Side-chain requirements of a helical minibinder designed against MraZ

The starting design is a 93-residue minibinder modelled against the transcriptional regulator MraZ from Monoglobus, whose sequence here may represent a single domain.

Target sequence: MDFKCTVQVRKEAAEVLIGEHMQTVDAKFRVNIPSGFRADLGSVFVVAKGVNCIAVYPKEEWIKFLEGLTDVKKLRFFASGSKECELDTQGRIVIPPNLREYIGLKKEIAVIGAFKRVEIWDRETWNNYFDSDTYSAENIGSLLRPEELI

Starting design: SPSSWVSKEEYERLAKAIIRLLRKYAKNGGDKSDLRSVVNALAILLEYYKNAKKLSKKRRKALISAIREAIKLARGHKYKKFLRKVLRLLEKS

Every structure and binding outcome described here is computed rather than measured.

The binder sits on the target through its opening loop and helices 1, 2 and 4. Helix 1 covers the target's V16, I18 and F115. Helix 2 crosses the target's aromatic F115, W126, F130 and Y135, while helix 4 meets target residues from F130 to I140. Each step makes one or more swaps in the current lead, the best binder so far.

1. The first step is N40I/A41L/I44L, in helix 2. Originally, N40 rests on the target's W126, A41 grazes its I18, and I44 lies against its A114 and F115. Predicted binding moves downward, and the starting design remains the current lead. I40 adds target I112 and F130, and L41 reaches target V16, but the binder shifts, L44 lacks the F115 contact, and L46 leaves target I140. The added bulk may displace the helix, although no single swap can be blamed.

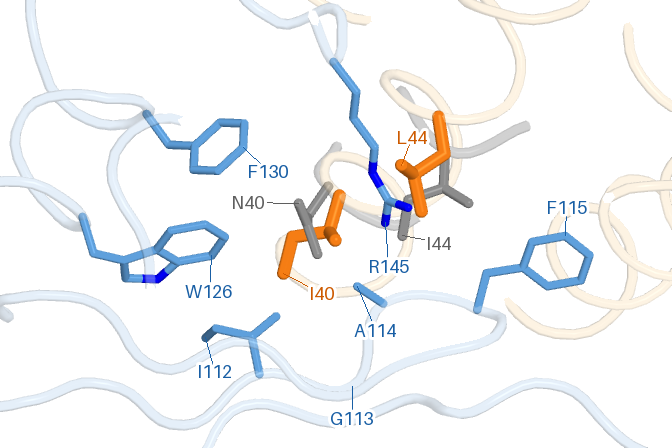
N40I and I44L near target I112, F115, W126 and F130, with old side chains gray, new ones orange and target residues blue. Here and below, any dashes link polar atoms that lie close in one sampled model; the discussion ignores those that don't recur across predictions.

2. S4N alters a loop serine that only brushes the target's E148. Predicted affinity is essentially unchanged, and the swap is not kept. N4 finds no lasting partner, suggesting that this position contributes little.

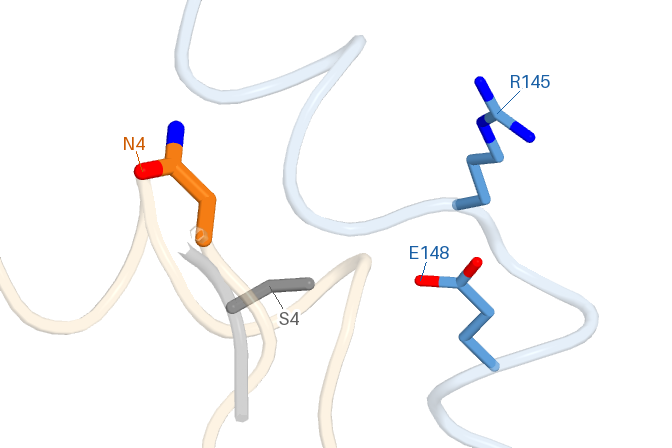
S4N beside target R145 and E148.

3. S4N/A43H/Y79R combines that loop swap with two others. In helix 2, A43 touches the target's Y135; in helix 4, Y79 lies on target F130 and Y135 and hydrogen-bonds to the F130 backbone. The variant is predicted to be better able to bind, and becomes the current lead with all three swaps. H43 spans target Y135 and L143, while R79 retains both F130 interactions and adds a salt bridge to target D131. Binder K81 also pairs with target E138. Since S4N alone makes little difference, fuller packing at 43, charge pairing at 79, or both probably explain the gain.

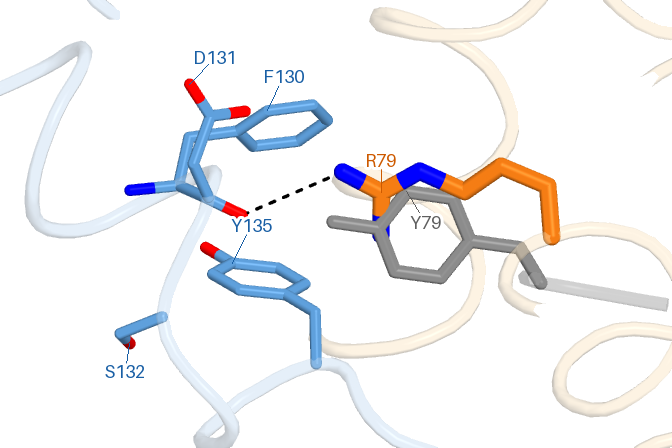
Y79R with target F130, D131, S132 and Y135.

4. K50E reverses the charge of a helix 2 lysine in marginal contact with the target's E148. Modelled binding moves in neither direction, so the current lead stands. E50 makes no steady contact, and the position seems too peripheral for its charge to matter.

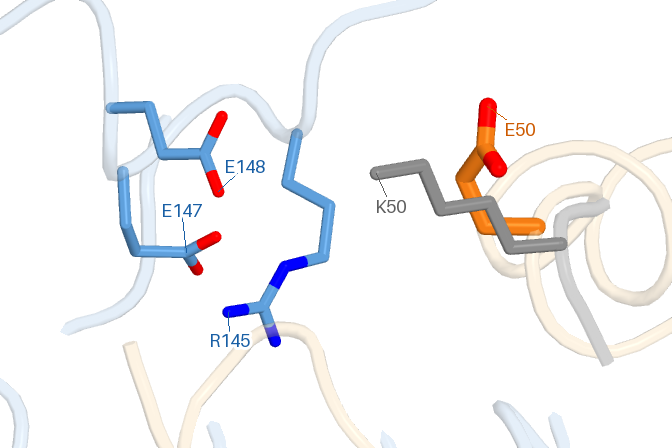
K50E near target R145, E147 and E148.

5. K27R exchanges one basic residue for another at a helix 1 position with no regular target contact. Computed affinity stays about the same, and K27 is retained. The arginine is equally unengaged, which probably explains the result.

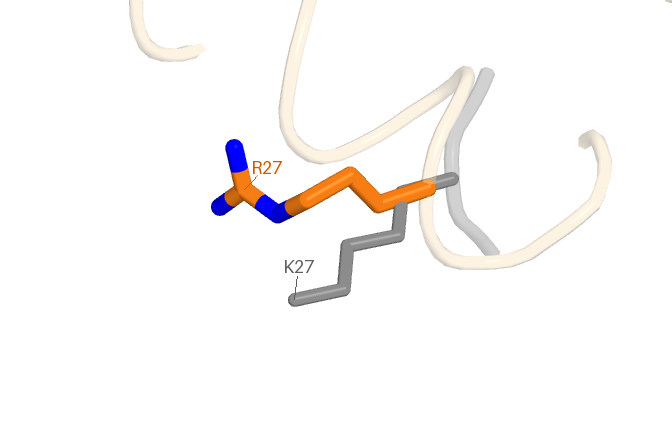
K27R, with no target residue near enough to draw.

6. R20K/L21A/N40S involves helices 1 and 2. R20 skims the target's A14, L21 rests on its I18, and N40 touches its W126 while hydrogen-bonding to its Y135. This variant is expected to be far less able to bind and is set aside. K20 and A21 make no steady contacts, S40 scarcely reaches the target, and helix 4 loses interactions with target D131, Y135 and E138. Uncovering the hydrophobic I18 is one plausible cause, though the swaps are not separated.

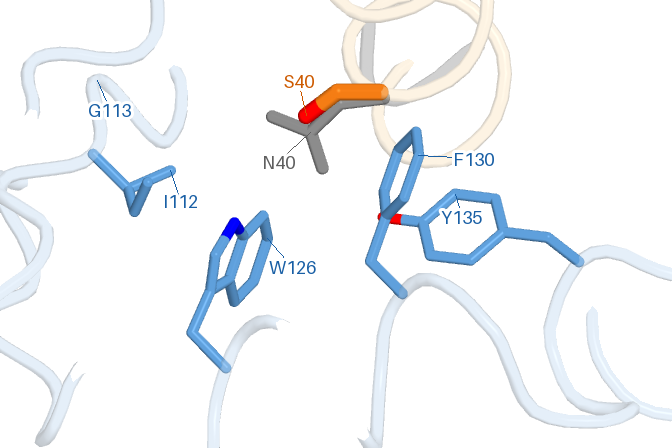
N40S among target I112, W126, F130 and Y135.

7. H43L/I44M/L46Y changes three residues of helix 2. H43 contacts the target's Y135 and L143, I44 its A114 and F115, and L46 its I140 and L143. Predicted binding falls steeply, leaving the current lead in place. L43 and M44 keep the same partners, but Y46 trades target L143 for G141, and binder Y49 leaves target L144. Side-chain shape may matter more here than hydrophobicity alone, but these modest contact changes do not fully explain so large a loss.

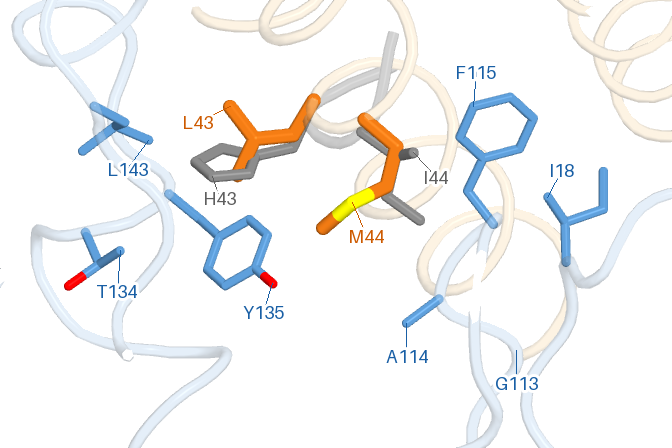
H43L and I44M with target A114, F115, Y135 and L143.

8. L21M replaces the helix 1 leucine that lies against the target's I18. Predicted affinity improves, and this variant becomes the current lead. M21 has the same partner, so the gain, which belongs to this swap alone, is not explained by a new contact. The flexible, unbranched methionine may simply fit around I18 more closely.

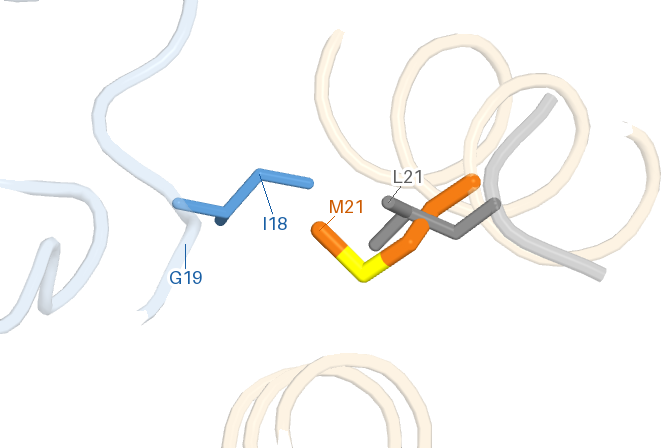
L21M beside target I18 and G19.

9. W5P places proline in the opening loop, where tryptophan lightly touches the target's K116. The variant is modelled as less able to bind and is not kept. P5 has no stable partner, and binder H43 and R79 lose their hydrogen bonds to the target backbone. Proline may restrict the loop and alter how the whole binder sits.

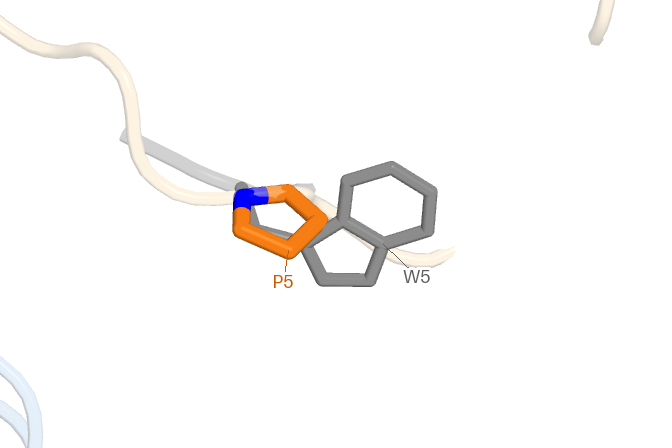
W5P, with no target residue within drawing distance.

10. P2L replaces a proline near the binder's amino terminus that has no persistent target contact in the current lead. Computed binding drops sharply, so P2 stays. L2 is also unengaged, yet binder L14 and I44 gain contact with target I18 while H43 loses target T134 and L143. This suggests a change in seating, although local contacts offer no cause for it.

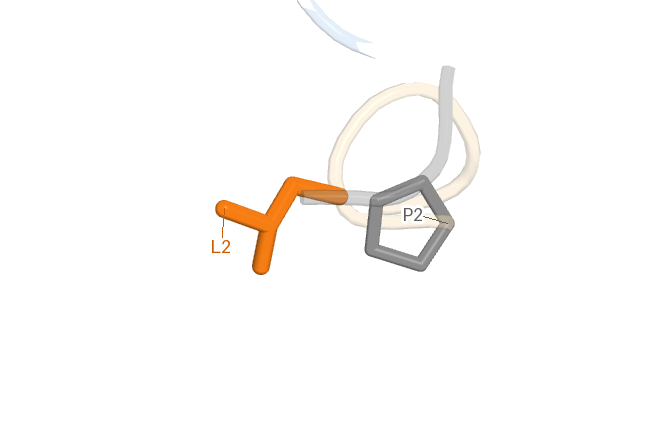
P2L, with no target residue close enough to show.

11. L14G/A17D/A41I spans helices 1 and 2. L14 lies on the target's F115, A17 sits against its V16 and I18, and A41 just reaches I18. Predicted affinity is greatly reduced, and the current lead is retained. No reliable binding arrangement emerges, so new contacts cannot be assigned. Any of the swaps could contribute: glycine removes packing and can weaken a helix, aspartate brings charge to a nonpolar patch, and isoleucine may crowd position 41.

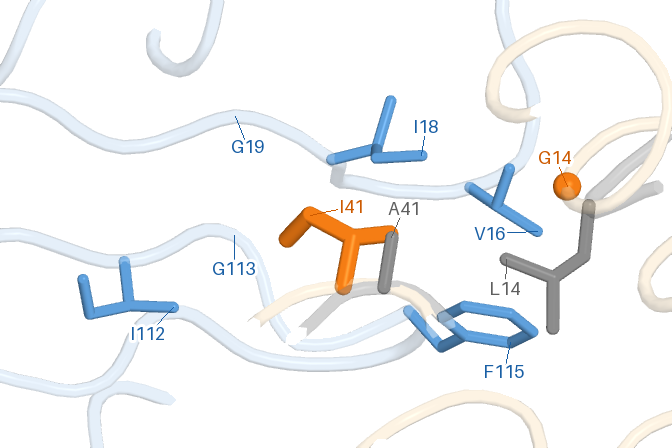
A41I and L14G near target V16, I18, I112 and F115.

12. N40G/H43Y/Y49P lies wholly in helix 2. N40 touches the target's W126 and hydrogen-bonds to its Y135; H43 contacts target Y135 and L143 and hydrogen-bonds to the T134 backbone; Y49 rests on target L144. The variant is predicted to be much less able to bind and is discarded. G40 makes only faint contact, Y43 packs broadly without the hydrogen bond, and P49 meets target L149 instead. Proline may distort the helix, and tyrosine may be too large at 43.

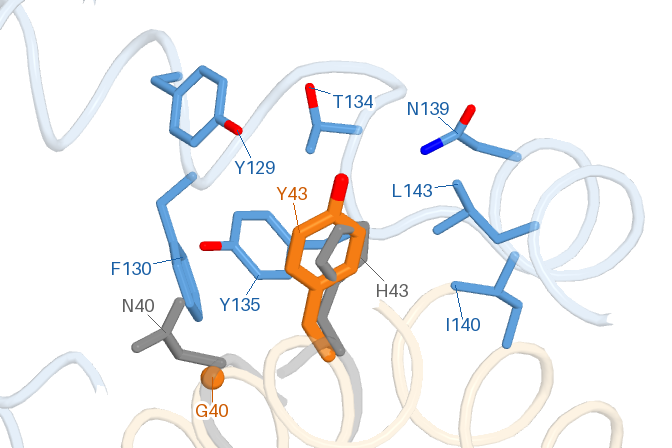
H43Y and N40G with target F130, T134, Y135, I140 and L143.

13. N40G/Y49A/K85A trims N40, which meets target W126 and Y135, Y49, which meets target L144, and helix 4's K85, which meets target A137 and I140. Predicted binding holds roughly level, and the current lead stands. G40 and A49 hardly touch the target, while A85 keeps both partners. These three side chains therefore appear dispensable. Because glycine at 40 is tolerated here, H43Y or Y49P is the likelier source of the loss in step 12.

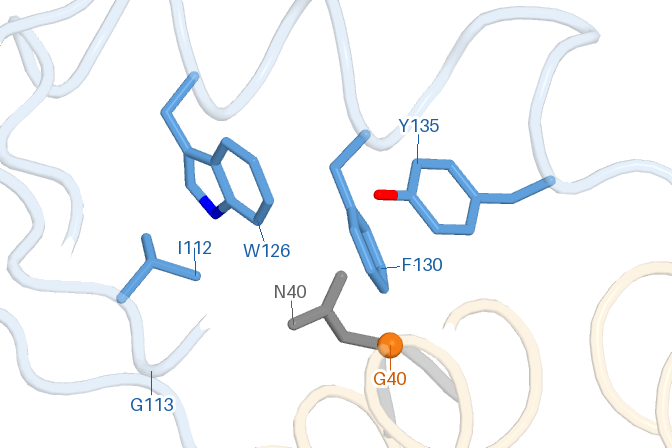
N40G among target I112, W126, F130 and Y135.

14. V6A/L14Q/A41M alters V6, a loop residue against the target's F115 and K116, along with L14, also on F115, and A41, at the edge of target I18. Modelled affinity is severely reduced, and none of the swaps is kept. As in step 11, the binder cannot be placed with confidence. Both variants strip hydrophobic cover from F115 and enlarge binder position 41, so either feature could be responsible.

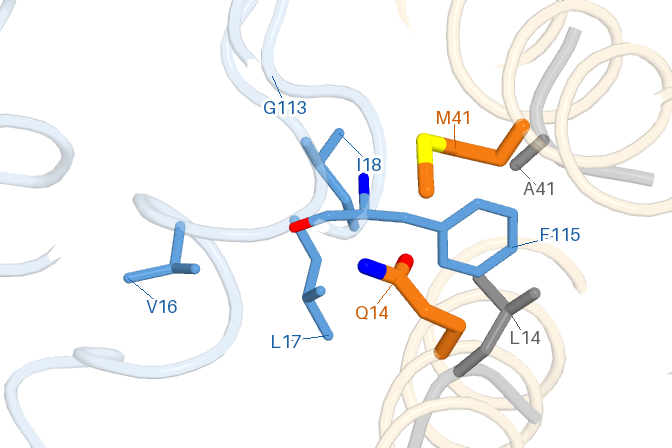
L14Q and A41M near target V16, I18 and F115.

15. S7T adds a methyl group to a loop serine with no sustained target contact. The variant is expected to be less able to bind, so S7 remains. T7 is likewise unengaged, but binder N40 and F82 lose packing against target Y135, and H43 loses its hydrogen bond to target T134. The effect is presumably indirect, and the contacts do not reveal its origin.

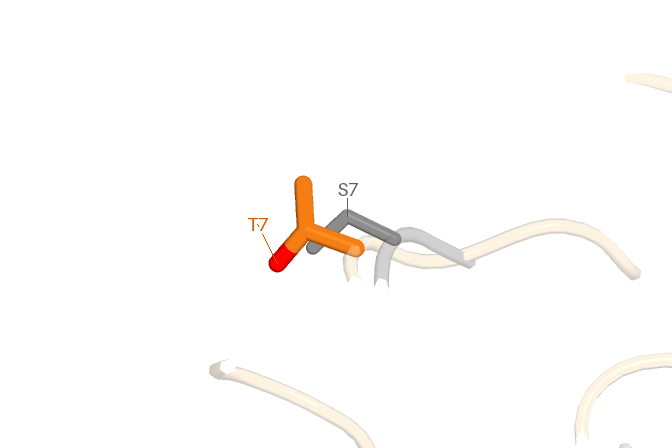
S7T, with no target residue near enough to appear.

The best design overall is the lead from step 8, which carries S4N/L21M/A43H/Y79R. It is predicted to bind far better than the starting design, and its interface is modelled with confidence.

Final design: SPSNWVSKEEYERLAKAIIRMLRKYAKNGGDKSDLRSVVNALHILLEYYKNAKKLSKKRRKALISAIREAIKLARGHKRKKFLRKVLRLLEKS

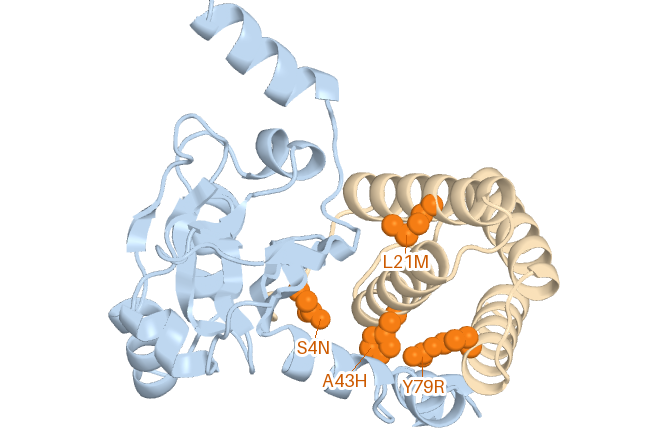
The final complex, with the target pale blue, the binder pale orange and side chains that differ from the start as orange spheres.

The predictions favor a binder that covers two hydrophobic regions of MraZ. At the first, binder V6, L14, I44 and Y48 surround the target's F115, while a small A17 and a flexible M21 cover its V16 and I18 patch, with methionine preferred to leucine at 21. At the second, binder V39, H43, L46 and F82 cover the target's F130, Y135, I140 and L143; histidine appears to suit position 43 because it can both pack and hydrogen-bond. Complementary charges border these regions, pairing binder E10, R36, R79 and K81 with target K116, E20, D131 and E138, respectively.

Binder positions 4, 27 and 50 tolerate the swaps tried, and 40, 49 and 85 can be trimmed together. The predictions disfavor combinations that shrink or add polarity to the nonpolar residues of the first region, enlarge A41, reshape positions 43, 44 and 46, or put proline in helix 2, although these effects are not isolated. They also favor keeping the binder's P2, W5 and S7, where single swaps weaken predicted binding despite little direct contact with the target.